# Reading a nanobody interface on a DUF1987 protein, substitution by substitution

The surface covered by this nanobody is mostly helical, with exposed hydrophobic side chains set among charged and polar ones. It belongs to a DUF1987 domain-containing protein from a Bacteroidota bacterium. All structures and binding outcomes here come from computed predictions, not from measurements.

Target sequence: MNETLFIESTEFTPEIIFNLSQRKLLFKGVSRPEDVIKFYQPAIQWLKDLEQKIRTQADMRYSIPSLHVEFRMSYFNSASSKMLLEILQILRQIREMGVEILIDWYYDANDEAMYEDGMDLSDAVDIPFTYHPIPS

Starting nanobody sequence: EVQLVESGGGLVQAGGSLRLSCAASGFTSGDDPYYWYRQAPGKEREWVAAILDPSIISYADSVKGRFTISRDNSKNTVYLQMNSLKPEDTAVYYCNVLVLDSSGLVSSYWGQGTQVTVSS

Co-folded model of the target and the binder:
Amino acid sequence: MNETLFIESTEFTPEIIFNLSQRKLLFKGVSRPEDVIKFYQPAIQWLKDLEQKIRTQADMRYSIPSLHVEFRMSYFNSASSKMLLEILQILRQIREMGVEILIDWYYDANDEAMYEDGMDLSDAVDIPFTYHPIPS
Amino acid sequence: EVQLVESGGGLVQAGGSLRLSCAASGFTSGDDPYYWYRQAPGKEREWVAAILDPSIISYADSVKGRFTISRDNSKNTVYLQMNSLKPEDTAVYYCNVLVLDSSGLVSSYWGQGTQVTVSS
Repeated sequence: MNETLFIESTEFTPEIIFNLSQRKLLFKGVSRPEDVIKFYQPAIQWLKDLEQKIRTQADMRYSIPSLHVEFRMSYFNSASSKMLLEILQILRQIREMGVEILIDWYYDANDEAMYEDGMDLSDAVDIPFTYHPIPS
Repeated sequence: EVQLVESGGGLVQAGGSLRLSCAASGFTSGDDPYYWYRQAPGKEREWVAAILDPSIISYADSVKGRFTISRDNSKNTVYLQMNSLKPEDTAVYYCNVLVLDSSGLVSSYWGQGTQVTVSS
């Protein structure tokens, strides 16, 4: 598996940056891809590869005591939320193997719907989020 | 709990066709995302096709135009029609579903896989 993943943002798709050595994962921007499944598949595959590596290499877990995941989404449609649920479900499996998963959810302070989306995702995957309203 | 059983695999010559089935039991809905993955010996598992709901379908570039995913909700079954098969399509094919389980949590379930072998 590659230690990094970088997907540049577009008008319709978020920036995605995964950096294993820094133990940081970032999702930022707008998500309404033309092909939502194909857009998210590299991120999903990267996380599935990480999960398998932790499961099969006993010392790997000690080199990754935690993952810091930042969501800085300004919009995502319902199809994207299904992909985010898949991503978060994989993170829960990684957490069950002893890796601490720290999820920071940033949202425009005036965007109550984005806050509620974060709460709904958190409940669906049973991972607590830390919420960061951003003044506009 | 959800259980998935794949079937329809087998040995076929290059250029041939196979239809895989993924029959689901347990708590599933007609809009749960289904995925087909495949894994060749010594390689990582790779995504092949997905269906999120009747109108949202996607394929990996390596199979687009040759494979068709479909869903029959009355039979709780997802299909993968594989045409113009090539030796590089040889793999164990796995069905995967993302569902809200009976405890209210989103969970991912996998079948045991079905072998597809394409001879040259």

Residues are numbered sequentially along each chain, not by an antibody scheme. At the start, the binder's CDR2 gathers around target I37, while its CDR3 lies across target L85, E86 and Q89 and reaches R92 and A124. The framework adds polar contacts, including a salt bridge from binder D61 to target K38. Each variant is compared with the parent sequence, the best design so far.

## 1. S58T/S108A

This pair is predicted to weaken binding sharply. In the parent, CDR2 residue S58 hydrogen-bonds to target D35 and rests against target I37, while S108 in CDR3 only grazes target Q89. Threonine keeps the hydroxyl but adds a methyl group that may crowd the site. The variant has no reliable docked structure, and neither substitution can be singled out.

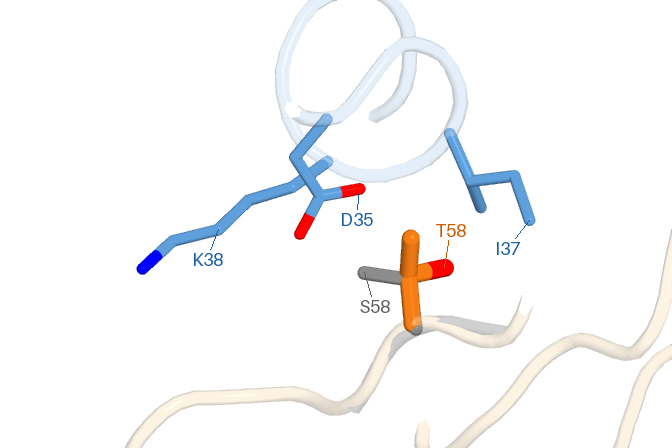
S58T overlaid on the parent's pose near target D35, I37 and K38, with the old side chain gray, the new one orange and target residues blue. Dashes in these pictures mark polar contacts in a single prediction; the discussion ignores those that don't recur across predictions.

## 2. L98F

Predicted binding is weaker with L98F. The CDR3 leucine packs against target L85, E86 and Q89, whereas phenylalanine meets only E86 and Q89. Binder Y35 gains a hydrogen bond to target E86, but binder V106 loses its backbone hydrogen bond to target R92 and its packing with target A124. The larger ring may unsettle this form of the loop.

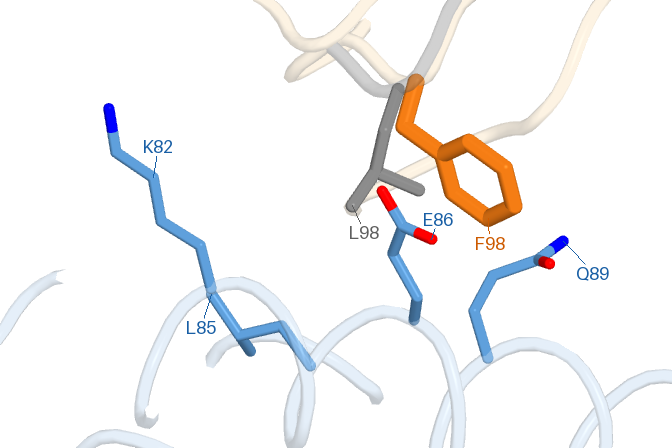
L98F beside target K82, L85, E86 and Q89.

## 3. I56T/V106P

Together, I56T and V106P are predicted to be very harmful. Binder I56 in CDR2 ordinarily leans on target I37, and V106 in CDR3 makes backbone hydrogen bonds to target R92 and A124. Threonine reduces hydrophobic surface, and proline removes a backbone NH. With both changed and no dependable model of the complex, the cause remains open.

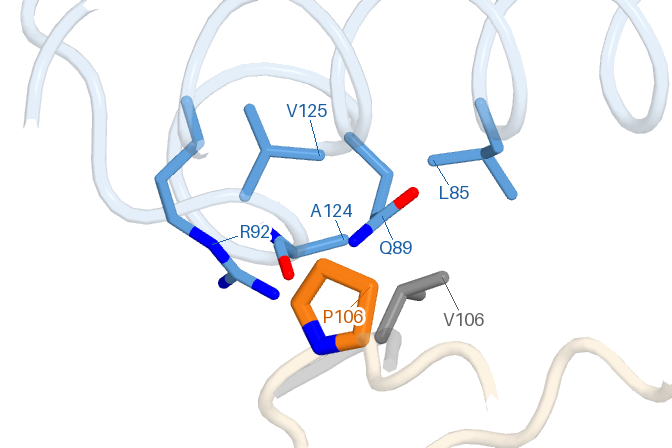
V106P overlaid on the parent's pose near target L85, Q89, R92, A124 and V125.

## 4. S58N

S58N alone is expected to hurt considerably, and no convincing binding pose emerges. Asparagine can donate a hydrogen bond, but its amide is bulkier and reaches farther than a hydroxyl. Serine's compact fit against target D35 and I37 probably matters more than polarity as such.

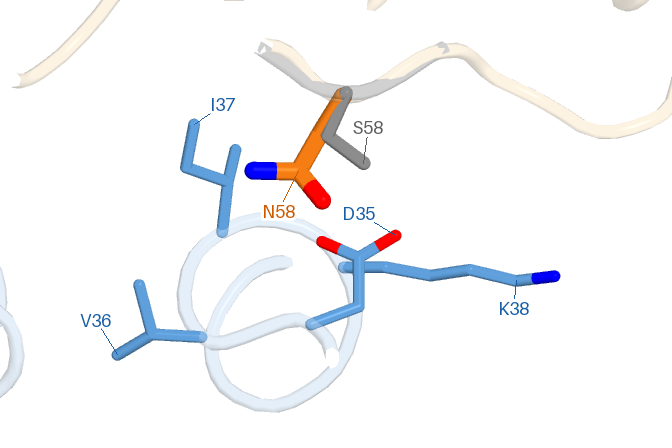
S58N overlaid on the parent's pose near target D35, V36, I37 and K38.

## 5. S108T

S108T is predicted to weaken binding. Where serine merely brushes target Q89, threonine packs against it and forms a hydrogen bond, and binder V106 also contacts that glutamine. These gains do not explain the result, a reminder that added contacts need not improve a design.

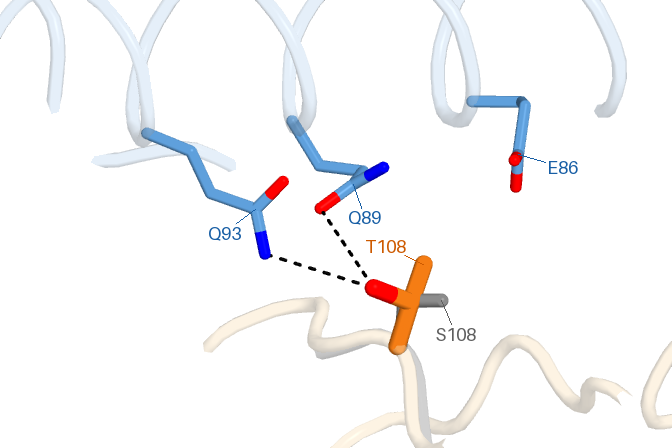
S108T beside target E86, Q89 and Q93.

## 6. S107K

With S107K in CDR3, predicted binding is weaker. The serine has a marginal contact with target R92, and the lysine finds no lasting partner. A positive charge near that arginine may be unfavorable, although the contacts do not establish this.

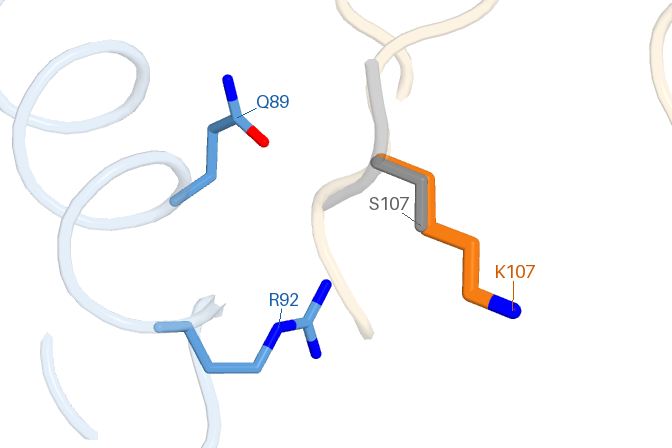
S107K near target Q89 and R92.

## 7. I56T/S107V

This combination is expected to hurt. Binder position 56 goes from packing on target I37 to skimming V36 and I37, and position 107 trades a faint contact with target R92 for one with Q89. Binder L105 gains packing with target V125. Reduced hydrophobic cover of target I37 is a plausible cost, but the substitutions are not separated here.

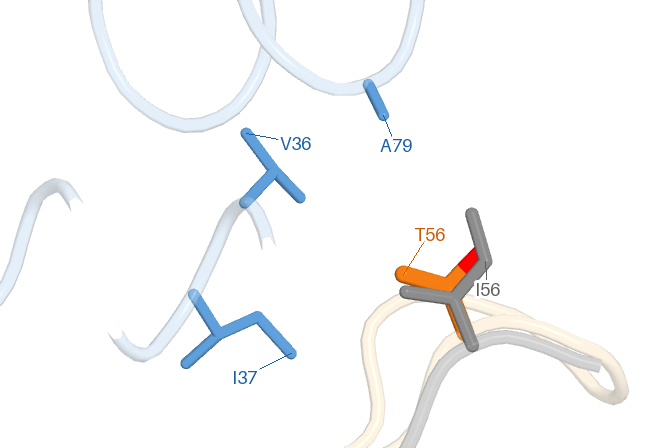
I56T beside target V36, I37 and A79.

## 8. L98F/V106P

Predicted binding is stronger with L98F/V106P, which becomes the parent sequence. F98 now keeps leucine's contacts with target L85, E86 and Q89. P106 gives up valine's contacts with target A124 but retains the backbone hydrogen bond to target R92. Binder Y35 gains a hydrogen bond to target E86, while binder L100 and L105 pack against target K82 and V125, respectively.

Because L98F alone is predicted to be harmful, the benefit depends on including proline. Its restricted backbone may hold CDR3 in a shape that accommodates the ring.

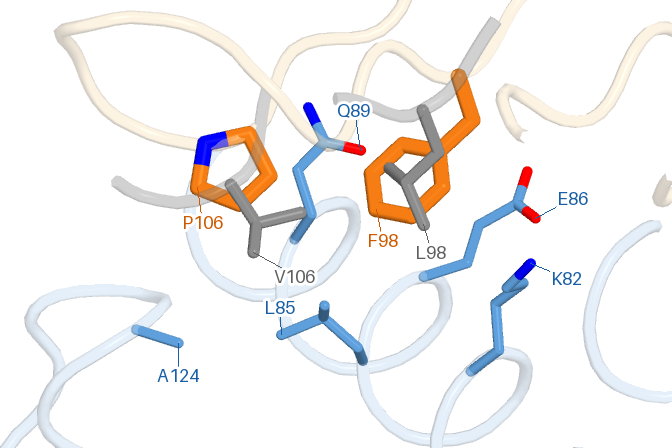
L98F and V106P with target K82, L85, E86, Q89 and A124.

## 9. L52V/S58G

Predicted binding is much weaker after these CDR2 substitutions. V52 still meets target I37 and M83 but, unlike leucine, misses K82. G58 lacks the hydroxyl that bonds to target D35 and hardly reaches I37. Binder D31 and P33 also lose contacts with target K82. New salt bridges, from binder D53 to target K82 and binder K64 to target D35, apparently cannot compensate for the combined losses.

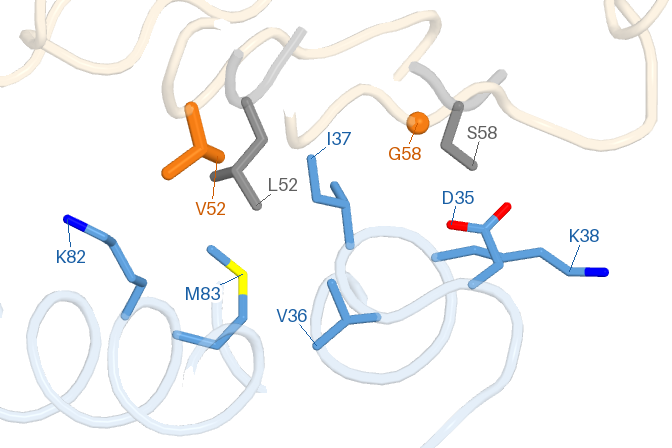
L52V and S58G among target D35, V36, I37, K38, K82 and M83.

## 10. F98V

F98V is predicted to be very harmful, leaving the binder without a well-defined pose. Valine is hydrophobic but short, and probably cannot span the surface of target L85, E86 and Q89 that phenylalanine covers.

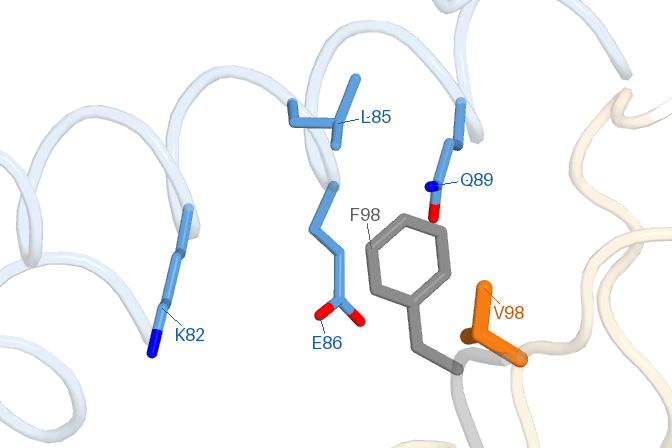
F98V near target K82, L85, E86 and Q89.

## 11. P106S

A large drop in predicted binding follows P106S. Serine preserves the backbone hydrogen bond to target R92 and adds packing with target Q89, yet binder D31, P33 and L100 all lose contacts with target K82. Such distant effects suggest that proline helps position the F98-containing loop and the binder around it.

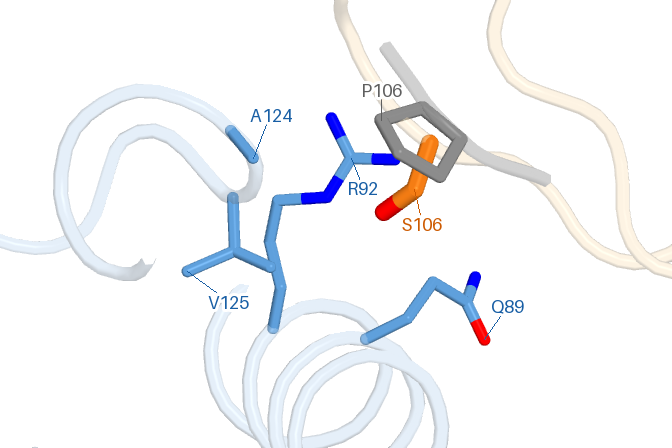
P106S beside target Q89, R92, A124 and V125.

## 12. F98L

Restoring leucine with F98L is predicted to weaken binding greatly. The ring's packing on target L85, E86 and Q89 gives way to an uncertain pose. This variant is the starting sequence with only V106P, so proline alone does not supply the gain in variant 8. The two substitutions appear to need each other.

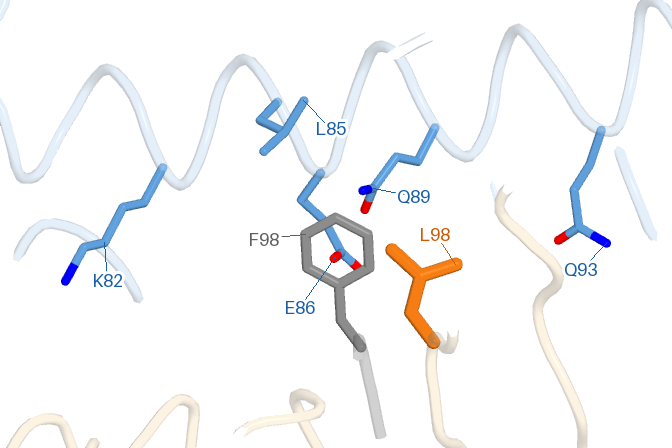
F98L near target K82, L85, E86, Q89 and Q93.

## 13. I56T

On its own, I56T is expected to hurt substantially. Threonine still packs against target I37, and the contact lost lies elsewhere, between binder L100 and target K82. A smaller, more polar side chain probably makes a poorer partner for the target's isoleucine, which also fits variants 3 and 7.

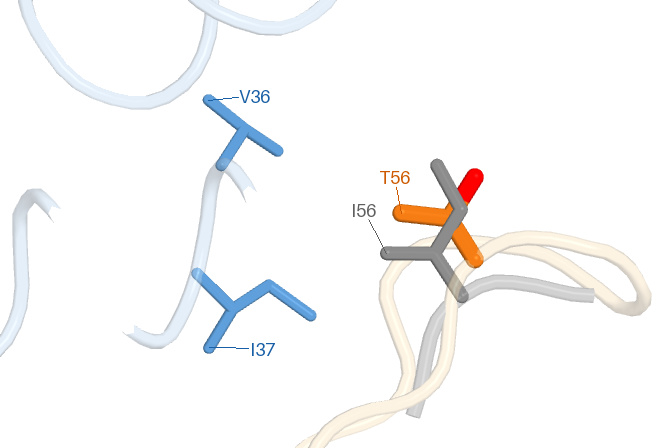
I56T beside target V36 and I37.

## 14. N96S

N96S, at the base of CDR3, makes predicted binding much weaker. Asparagine hydrogen-bonds to target K48, whereas serine, apparently too short, holds no stable contact. Binder W47 gains packing with target K38, but binder P33 and L100 leave target K82, and binder E44 loses its hydrogen bond to the backbone of target M1.

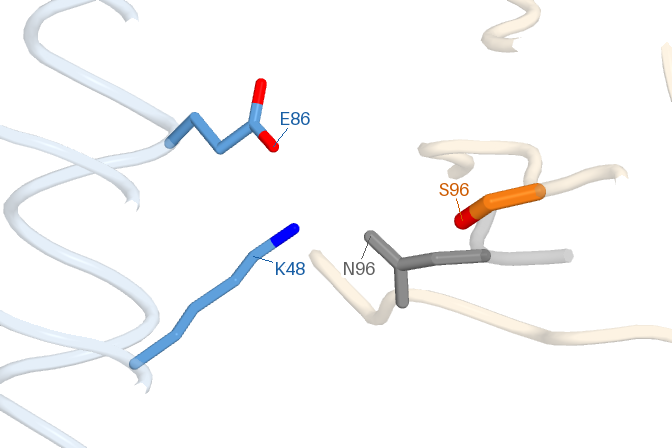
N96S near target K48 and E86.

## 15. S58W/L100Y

These aromatic substitutions are predicted to be very harmful, and no trustworthy pose results. Tryptophan replaces the small serine at target D35 and I37, while tyrosine replaces a CDR3 leucine lying against target K82 and L85. Crowding at position 58 would agree with S58N, but L100Y may contribute too.

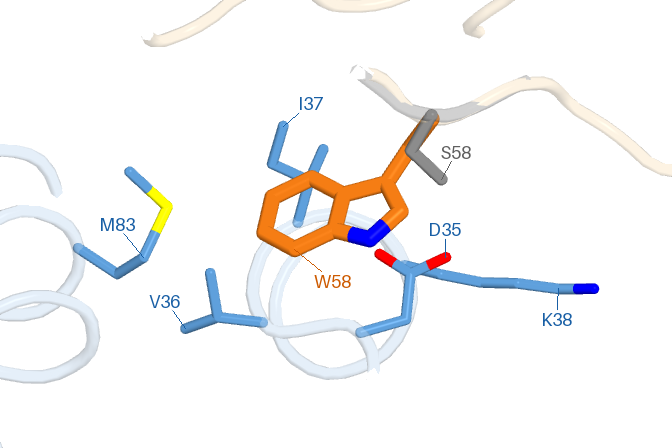
S58W overlaid on the parent's pose near target D35, V36, I37, K38 and M83.

## 16. P33I

P33I in CDR1 is predicted to strengthen binding and joins the parent sequence. Proline packs against target K82, while isoleucine only lightly touches target M83 and E86. Elsewhere, binder D31 forms a salt bridge with target K82, binder W47 packs on target K38, and binder P106 reaches target A124. Packing is lost between binder L52 and target M83, and between binder L100 and target K82.

The benefit therefore seems indirect. Removing proline may let CDR1 adjust so that its aspartate pairs with the target's lysine.

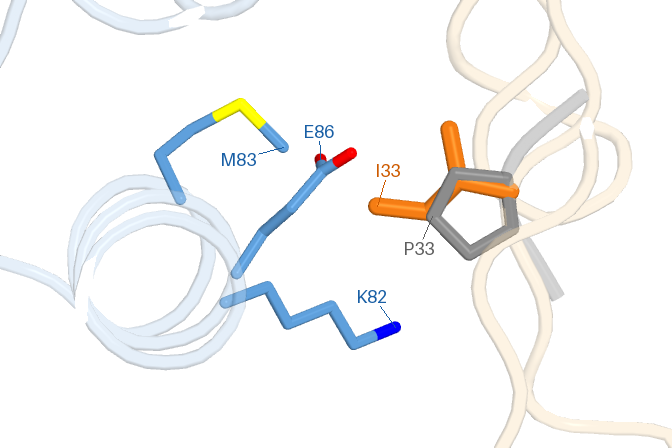
P33I beside target K82, M83 and E86.

## 17. F98W

Predicted binding is far weaker with F98W. Tryptophan contacts the same target residues as phenylalanine, L85, E86 and Q89, but binder P106 loses its packing with target A124. The larger ring may push the loop out of place.

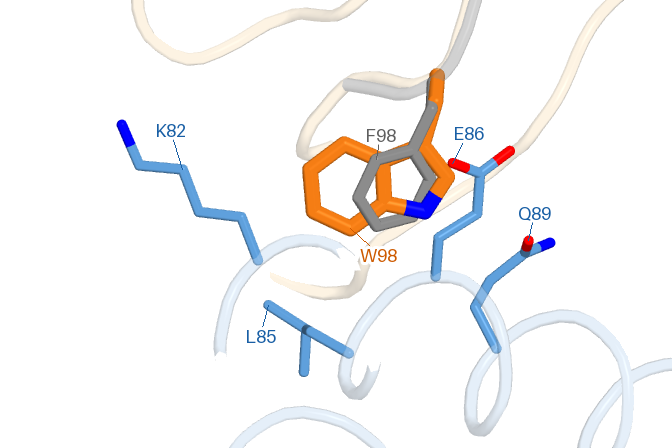
F98W beside target K82, L85, E86 and Q89.

## 18. F98K

F98K is expected to hurt severely, and the complex cannot be modelled with confidence. Lysine could in principle pair with target E86, but its flexible, charged chain is probably a poor replacement for a flat ring against target L85 and Q89.

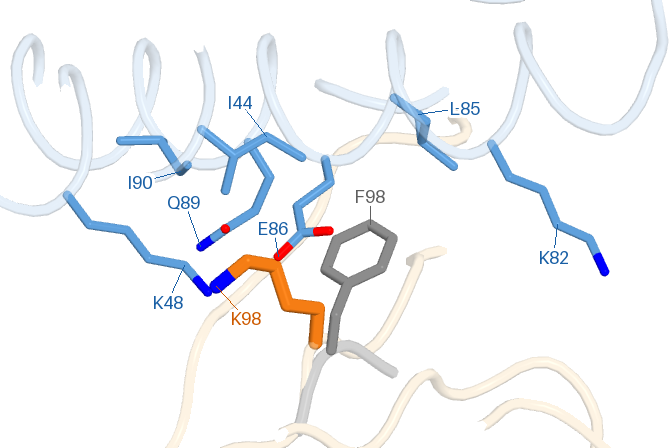
F98K overlaid on the parent's pose near target I44, K48, K82, L85, E86, Q89 and I90.

## What the target wants from a binder

The best design overall is variant 16, carrying P33I/L98F/V106P. Its interface is confidently modelled, and its predicted binding is much stronger than that of the starting nanobody.

Final sequence: EVQLVESGGGLVQAGGSLRLSCAASGFTSGDDIYYWYRQAPGKEREWVAAILDPSIISYADSVKGRFTISRDNSKNTVYLQMNSLKPEDTAVYYCNVFVLDSSGLPSSYWGQGTQVTVSS

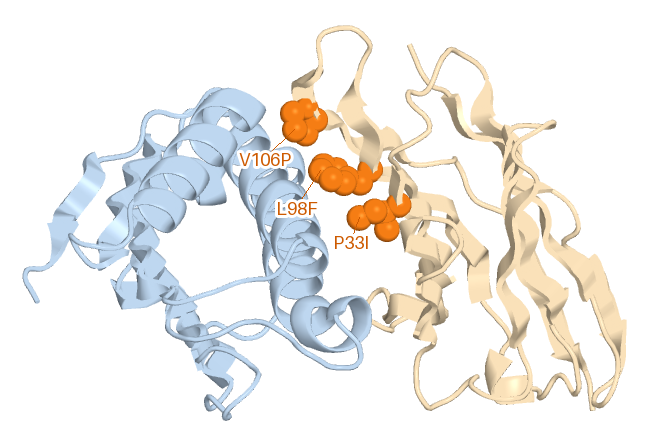
The final complex, with the target pale blue, the binder pale orange and side chains that differ from the start as orange spheres.

Over target L85, E86 and Q89, the predictions favor phenylalanine at binder position 98, provided that proline at 106 accompanies it. That proline packs against target L85, Q89 and A124 and keeps a backbone hydrogen bond to R92. At target I37, they favor hydrophobic I56 beside a small hydrogen-bonding S58, which also engages target D35.

The target's lysines take polar or acidic partners: binder N96 at K48, binder D61 at K38 and binder D31 at K82, the last pairing appearing with isoleucine at binder position 33. Binder Y35 and Y37 add hydrogen bonds to target E86 and to target Q41 and K48, respectively, though these tyrosines are never varied.

The predictions argue against a smaller, larger or charged replacement for binder F98, against enlarging S58, making I56 polar or shortening N96, and against separating F98 from P106. They favor a close overall fit, which an extra hydrogen bond or salt bridge does not guarantee.